The target is ribose-5-phosphate isomerase from Candidatus Taylorbacteria bacterium.

Target sequence: MKLIFAGDHAGFELKSKLIDYVRSLGHDSEDLGPLLPKAGDDYPDYVIPLAQKVAGKPSTEVRGIVVAGSGQGEIIAMNRVPGARAALFCPCNLELVKASRDHNDSNIFAIGARFCTPEEAKKGIQVWLETPFSNEERHVRRLNKIESLARS

Starting minibinder: MSEAARRFLEAFKAYLRAVEEGAGPELLAQLIREMREGLEEMLRRGEVEEEDREVYEEYLRRFEEEARRLAQ

The two are predicted to dock like this:
């Protein structure tokens, strides 16, 4: 699978570790940056392009991983891109990670580097990558309503 | 990307792997020195803004503290 990464300076170290991790699992990765530590890195400049590259593609072929301080602003921004479905990692309960895949076909996973360990993030990514979308009618219907009802 | 920036990133990534693999304190210190050398070269060449320097220094301080802790 192709995994597209982005983040900010707060997530830079963790992002580097997680790129190595997913490559060790046999996935391809692309890093949209920042490629070096940078103050003043406004998250929309990095995460909107990521969401645009992911949106509209099968979540079995392309997904995004965002590593930032908290991930909160990042998911707000990315979820404004039609076809992007960003879920925020909560290390407290892996069932939330599974639900984001099984129920919601999440195609972007956001990780707050200030709120988890690298080991927690790796486990979250592992569960997120291995959990398929169920394709149940009710879930497909609800995802379609997001696209039709939120369209302006 | 400049050669100085690649030098920094290669040392940065090598440090992260070395910690994960349980490398000894001499290798960790060497990799931190390589990162600092790359940063200083980037600064001399005008490739790093002064405000960005603070971000690099914060990472380097954290790595130095980590390396000391792991040496104990």
């Amino acid at each position: 699978m192709k995994l597209i990464f982005a983040g900010d300076h707060a997530g830079f170290e963790l992002k580097s570790k997680l790129i190595d991790y997913v490559r060790s699992l046999g996935h391809d990765s692309e890093d949209l940056g920042p490629l070096l530590p940078k103050a003043g890195d406004d998250y929309p400049d990095y995460v909107i392009p990521l969401a645009q590259k992911v949106a509209g593609k099968p979540s079995t072929e392309v997904r995004g991983i965002v590593v930032a301080g908290s991930g909160q602003g990042e998911i707000i921004a990315m979820n404004r891109v039609p076809g992007a479905r960003a879920a925020l990692f909560c290390p407290c309960n892996l069932e939330l990670v599974k639900a984001s895949r099984d129920h919601n076909d999440s195609n972007i996973f956001a990780i707050g580097a200030r709120f988890c360990t690298p080991e927690e993030a790796k486990k979250g990514i592992q569960v997120w990558l291995e959990t398929p979308f169920s394709n149940e009618e009710r879930h497909v219907r609800r995802l379609n309503k997001i696209e039709s009802l939120a369209r302006s | 990307m400049s050669e100085a920036a690649r030098r920094f990133l290669e040392a940065f990534k090598a440090y992260l792997r070395a910690v994960e693999e349980g490398a000894g304190p001499e290798l960790l210190a060497q990799l931190i020195r390589e990162m600092r050398e790359g940063l200083e070269e980037m600064l001399r060449r005008g490739e790093v803004e002064e405000e960005d320097r603070e971000v690099y220094e914060e990472y380097l301080r954290r790595f130095e503290e980590e390396a000391r802790r792991l040496a104990q």

All structures and binding changes here were predicted by computation, and none was observed experimentally.

## Candidate 1

With glutamate in place of the binder's Asp52 and alanine in place of Tyr59, the predicted complex was much weaker. No reliable pose emerged. Asp52 had hydrogen-bonded to the backbone of target Ala39, while Tyr59 had covered target Phe12, Glu13 and Pro37 and bonded to the His9 and Glu13 backbone. Losing that broad ring was the likelier problem.

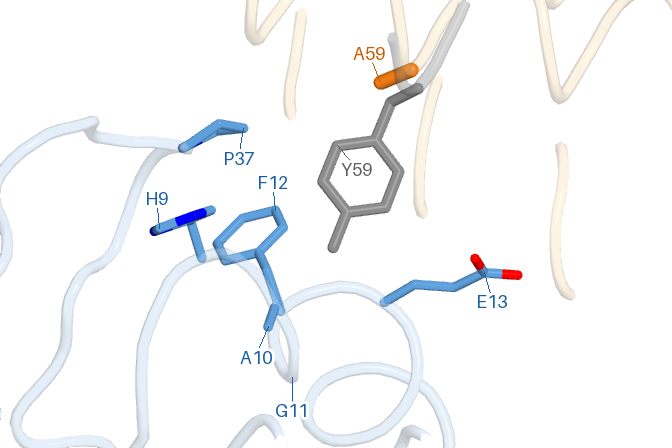
Alanine in place of Tyr59, overlaid on the parent pose near target His9, Phe12, Glu13 and Pro37, with the old side chain gray, the new one orange and target residues blue. Each close-up shows one of several predicted models, with close polar atoms joined by dashes; the discussion ignores those that don't recur across predictions.

## Candidate 2

Aspartate in place of Leu9 with leucine in place of Glu51 gave a far weaker predicted binder, with no dependable placement. Leu9 had rested against target Phe12, and Glu51 against target Ala39. A charge beside that hydrophobic ring may have been costly, though neither swap was tested alone.

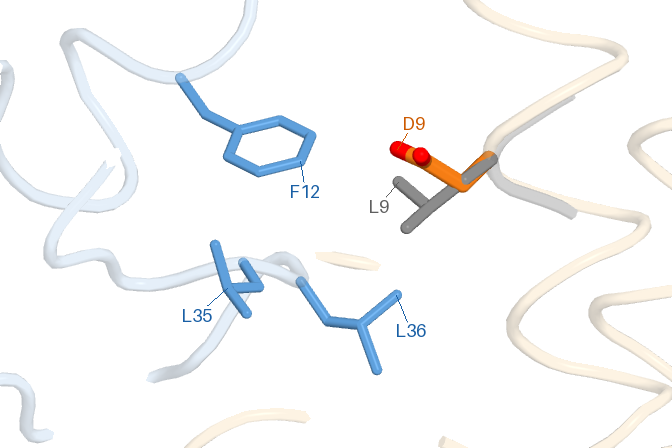
Aspartate in place of Leu9, overlaid on the parent pose by target Phe12, Leu35 and Leu36.

## Candidate 3

Isoleucine in place of Ala5, valine in place of Tyr59 and serine in place of Phe63 were predicted to weaken binding sharply. The pose was uncertain. Ala5 had touched target Leu36, and Phe63 had only grazed target Glu13. Valine, like alanine, offered neither the reach nor the hydroxyl of Tyr59, a plausible common cause.

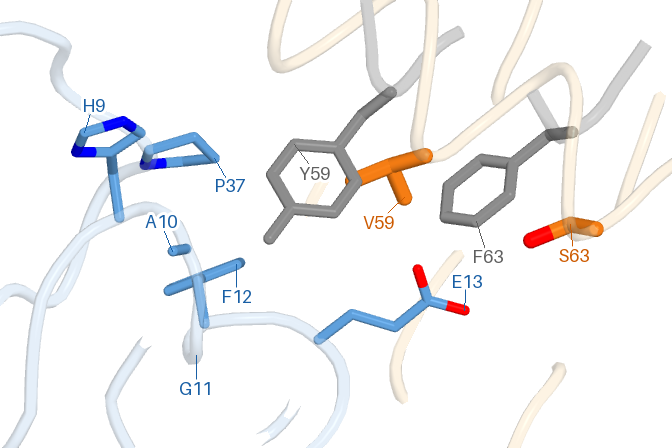
Valine in place of Tyr59 and serine in place of Phe63, near target His9, Phe12, Glu13 and Pro37.

## Candidate 4

The variant with leucine in place of Phe8, asparagine in place of Leu9 and isoleucine in place of Tyr56 was a much weaker binder in the model. Leu8 met target Leu36, Ile56 kept the contact with target Pro37, and Asn9 left target Phe12 to bond with the Leu35 backbone. The binder's Phe12 and Tyr59 both lost target Glu13, which may have outweighed the new contacts.

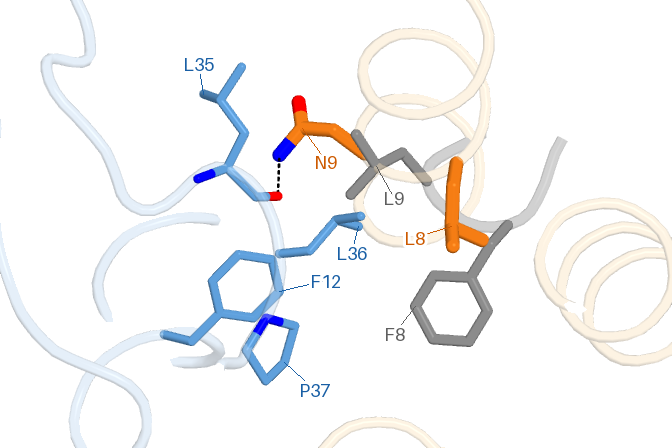
Asparagine in place of Leu9 and leucine in place of Phe8, by target Phe12, Leu35, Leu36 and Pro37.

## Candidate 5

With glutamate in place of Asp52 and tyrosine in place of Phe63, predicted recognition continued about unaltered. Glu52 lay against target Lys38 and Ala39 without aspartate's backbone bond. Tyr63 gained a hydrogen bond to target Glu13 and Tyr56 one to the target Pro37 backbone, while Tyr59 lost its bond to Glu13. These exchanges apparently balanced, and the starting design remained the parent sequence.

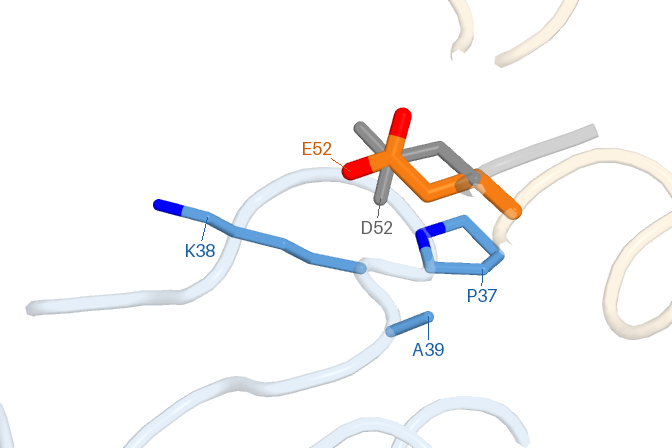
Glutamate in place of Asp52, beside target Pro37, Lys38 and Ala39.

## Candidate 6

When leucine in place of Met1 and phenylalanine in place of Asp52 were introduced, the modelled complex was tighter. Leu1 kept methionine's contact with target Leu35. Phe52 gave up the backbone bond but spread across target His9, Pro37, Lys38 and Ala39, while the binder's Val55 lost His9 and Ala39. Fuller coverage of this patch probably helped, though the swaps were not separated. This became the parent sequence.

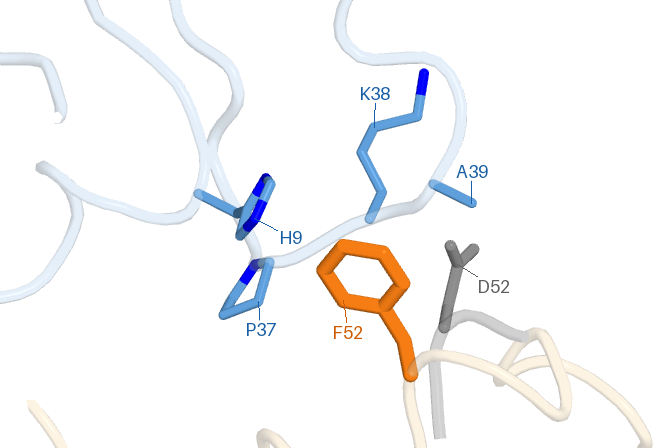
Phenylalanine in place of Asp52, with target His9, Pro37, Lys38 and Ala39.

## Candidate 7

Valine in place of Glu51 with tyrosine in place of Arg62 made a far weaker predicted binder. No trustworthy pose remained. Glu51 had touched target Ala39, and Arg62 had formed a salt bridge with target Glu13 that neutral tyrosine could not reproduce.

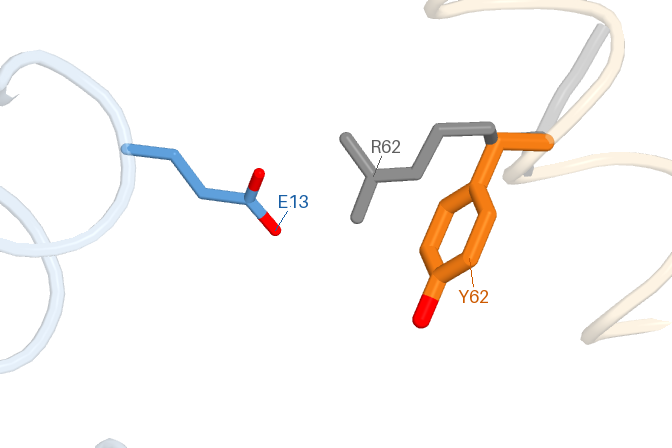
Tyrosine in place of Arg62, overlaid on the parent pose by target Glu13.

## Candidate 8

Methionine in place of Leu16, aspartate in place of Glu49 and glutamine in place of Glu51 were predicted to weaken binding greatly, leaving the pose unresolved. Leu16 had lain along target Glu13 and Lys17, and both glutamates had touched target Ala39. Those contacts did not explain so large a loss from conservative swaps.

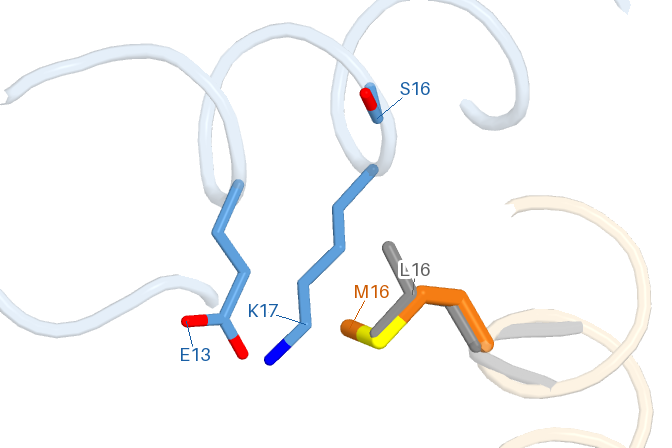
Methionine in place of Leu16, overlaid on the parent pose by target Glu13, Ser16 and Lys17.

## Candidate 9

The variant with tryptophan in place of Phe52 and lysine in place of Tyr56 bound far more weakly in the prediction and had no credible pose. Tyr56 had stacked against target Pro37 and bonded to its backbone. Lysine lacked that flat surface, and tryptophan may have been too bulky for the neighboring patch.

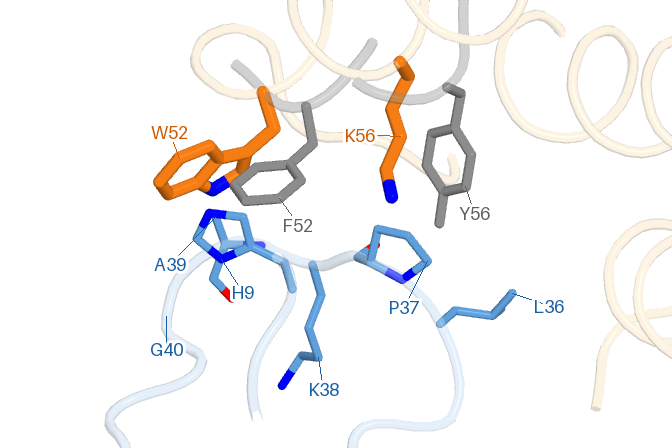
Tryptophan in place of Phe52 and lysine in place of Tyr56, overlaid on the parent pose by target His9 and Leu36 through Gly40.

## Candidate 10

With glycine in place of Ala5, isoleucine in place of Leu16 and glutamate in place of Tyr56, predicted recognition deteriorated severely. The binder could not be placed reliably. Ala5 had only brushed target Leu36, so suspicion fell more on reshaping Leu16 or putting a charge against target Pro37.

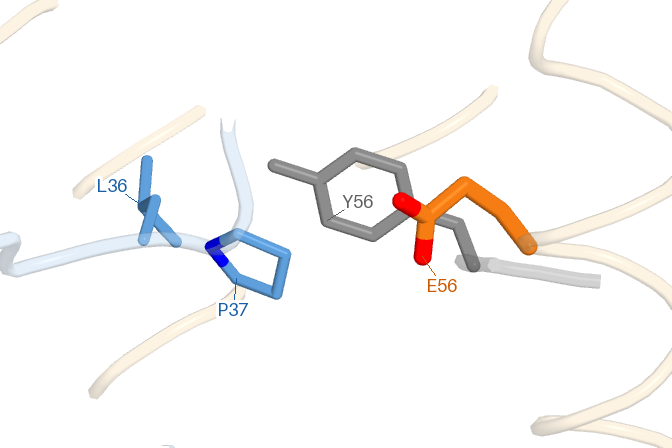
Glutamate in place of Tyr56, overlaid on the parent pose by target Leu36 and Pro37.

## Candidate 11

When proline in place of Leu9, tyrosine in place of Phe52 and tyrosine in place of Arg62 were introduced, the computed complex was much weaker, with no settled pose. Proline may have disrupted the first helix where Leu9 had met target Phe12 and Leu36, and the salt bridge to target Glu13 was again removed. Tyr52 could not be judged separately.

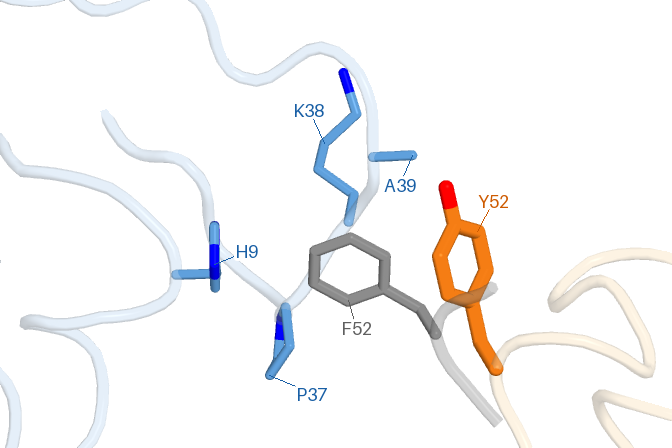
Tyrosine in place of Phe52, overlaid on the parent pose by target His9, Pro37, Lys38 and Ala39.

## Candidate 12

Methionine in place of Phe8 with lysine in place of Arg17 gave a much weaker predicted binder, again without a reliable pose. Phe8 had pressed on target Leu36, and Arg17 had paired with target Asp20. Hydrophobicity and charge were preserved, so side-chain shape may have mattered at one or both sites.

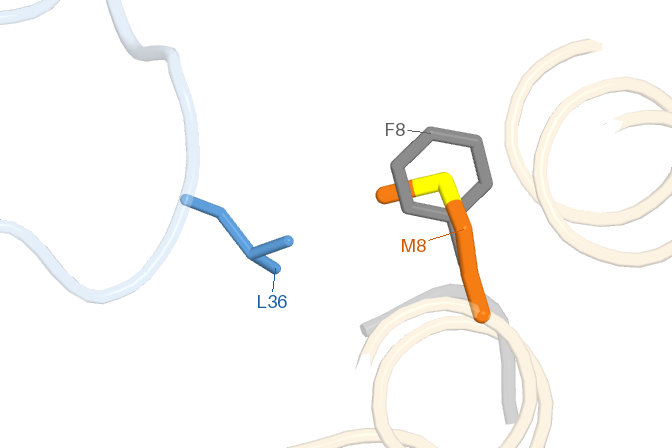
Methionine in place of Phe8, overlaid on the parent pose by target Leu36.

## Candidate 13

Glutamine in place of Phe52 and leucine in place of Phe63 were predicted to weaken binding steeply. The placement was uncertain. Phe63 had scarcely reached target Glu13, so the likelier cost was removing the ring over target His9 and Pro37 through Ala39 with nothing hydrophobic to compensate.

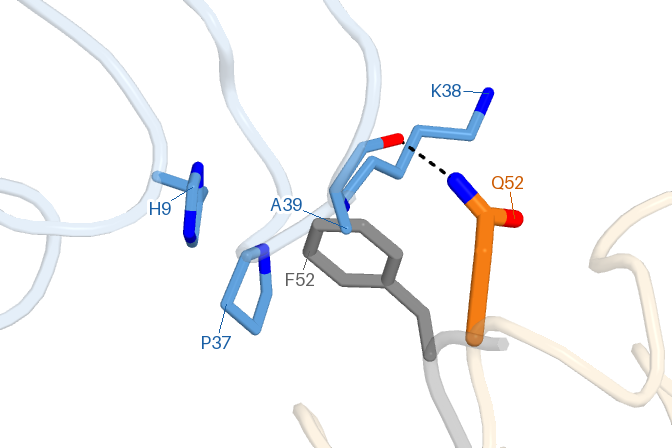
Glutamine in place of Phe52, near target His9, Pro37, Lys38 and Ala39.

## Candidate 14

The variant with alanine in place of Leu9, serine in place of Phe52 and leucine in place of Val55 was a stronger binder in the model. Valine had reached only target Pro37, but Leu55 covered His9, Pro37, Lys38 and Ala39, apparently taking over from the ring. Ser52 restored the hydrogen bond to the target Ala39 backbone. Ala9 made little contact, while the binder's Phe8 and Tyr59 gained target Pro37. All three swaps entered the parent sequence.

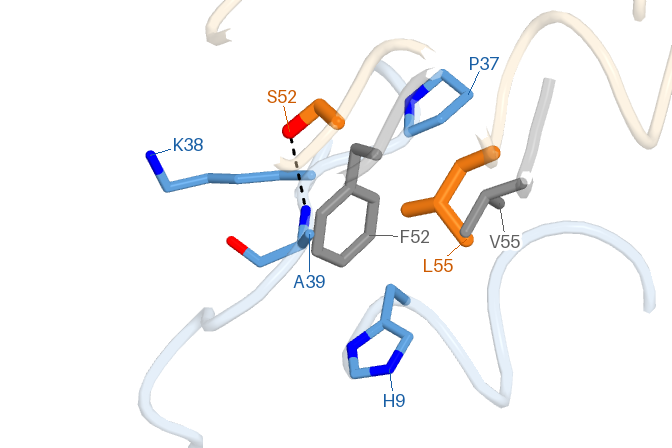
Serine in place of Phe52 and leucine in place of Val55, with target His9, Pro37, Lys38 and Ala39.

## Candidate 15

With glycine in place of Ala5 and serine in place of Glu64, predicted recognition improved. Gly5 largely withdrew from target Leu36 as the binder's Phe8 gained that contact, perhaps because it had more room. Position 64 had no stable target contact before or after, so any contribution from it went unexplained. This became the parent sequence.

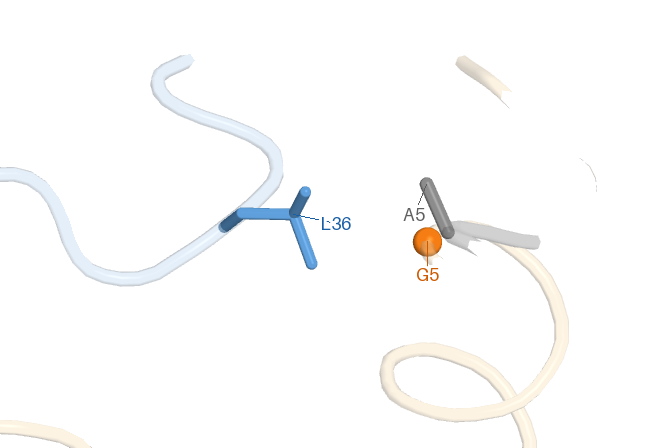
Glycine in place of Ala5, beside target Leu36.

## Candidate 16

When glutamine in place of Leu1 and histidine in place of Phe8 were introduced, the predicted complex was far weaker. The binder adopted a different pose, with Gln1 at target Asp20 and His8 at target Phe12 and Leu35. The hydrophobic originals had together covered target Leu35, Leu36 and Pro37, and probably anchored this end of the binder.

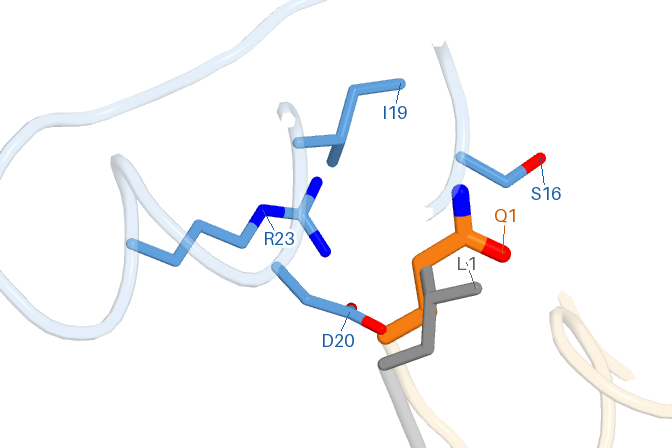
Glutamine in place of Leu1, with the old binder overlaid on the new pose, near target Ser16, Ile19, Asp20 and Arg23.

## Candidate 17

Phenylalanine in place of Glu51 with tyrosine in place of Arg62 made a far weaker predicted binder with no dependable pose. As in candidate 7, the loss could have come from disturbing the contact with target Ala39, removing the salt bridge to target Glu13, or both.

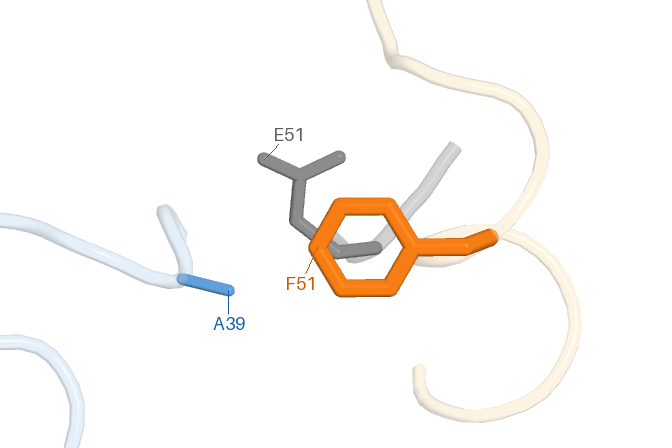
Phenylalanine in place of Glu51, overlaid on the parent pose by target Ala39.

## Candidate 18

Asparagine in place of Glu49 and tryptophan in place of Phe63 were predicted to weaken binding drastically, leaving the pose in doubt. Glu49 had only skimmed target Lys38 and Ala39, and Phe63 target Glu13. Such faint contacts did not account for the result.

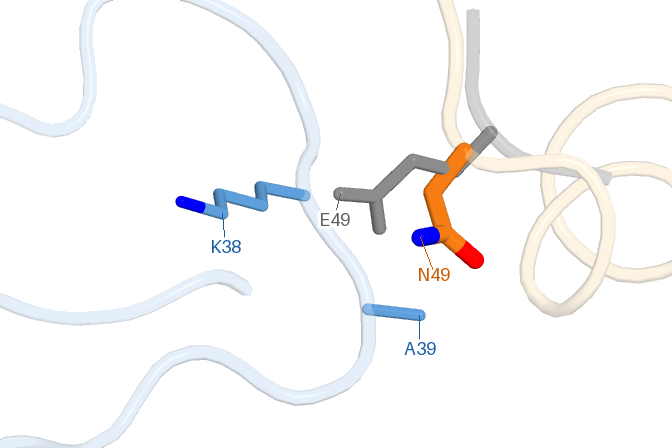
Asparagine in place of Glu49, overlaid on the parent pose by target Lys38 and Ala39.

## Candidate 19

The variant with aspartate in place of Leu16 and leucine in place of Glu51 was a much weaker predicted binder and lacked a reliable pose. Aspartate removed a hydrophobic contact with target Glu13 and Lys17 and may have repelled Glu13, while Leu51 altered the contact with target Ala39.

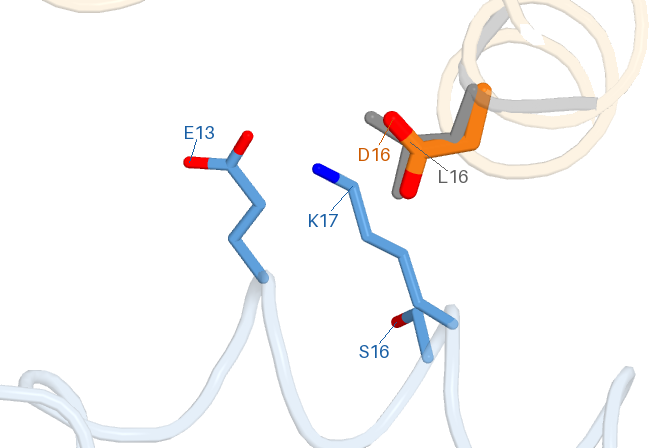
Aspartate in place of Leu16, overlaid on the parent pose by target Glu13, Ser16 and Lys17.

## What the predictions favored

Candidate 15 was the best overall, with far better predicted binding than the start and a confidently modelled interface. It carried Leu1, Gly5, Ala9, Ser52, Leu55 and Ser64.

Final sequence: LSEAGRRFAEAFKAYLRAVEEGAGPELLAQLIREMREGLEEMLRRGEVEEESRELYEEYLRRFSEEARRLAQ

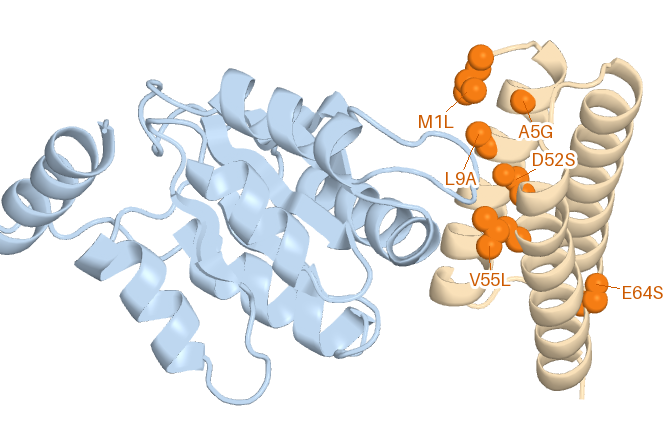
The final complex, with the target pale blue, the binder pale orange and side chains that differ from the start as orange spheres.

The predictions favored hydrophobic cover for the target's Leu35 to Ala39 loop: Leu1 and Phe8 over Leu35 through Pro37, Tyr56 on Pro37, and Leu55 spanning His9 and Pro37 through Ala39. Small residues suited binder positions 5 and 9, as did a small hydrogen-bonding one at 52 once Leu55 was present.

On the target's helices, the model favored the binder's aromatic Phe12 and Tyr59 over target Phe12 and Glu13, with Leu16 along target Glu13 and Lys17. The binder's Arg17, Glu20 and Arg62 formed salt bridges with target Asp20, Lys122 and Glu13 respectively, although Glu20 also sat near the like-charged target Glu119.

The predictions argued against shrinking Tyr59, putting charged or polar groups at binder positions 1, 8, 9 or 16, putting a charge at 56, and replacing Glu51 or Arg62. Every swap came with others, so these preferences were inferred from combinations.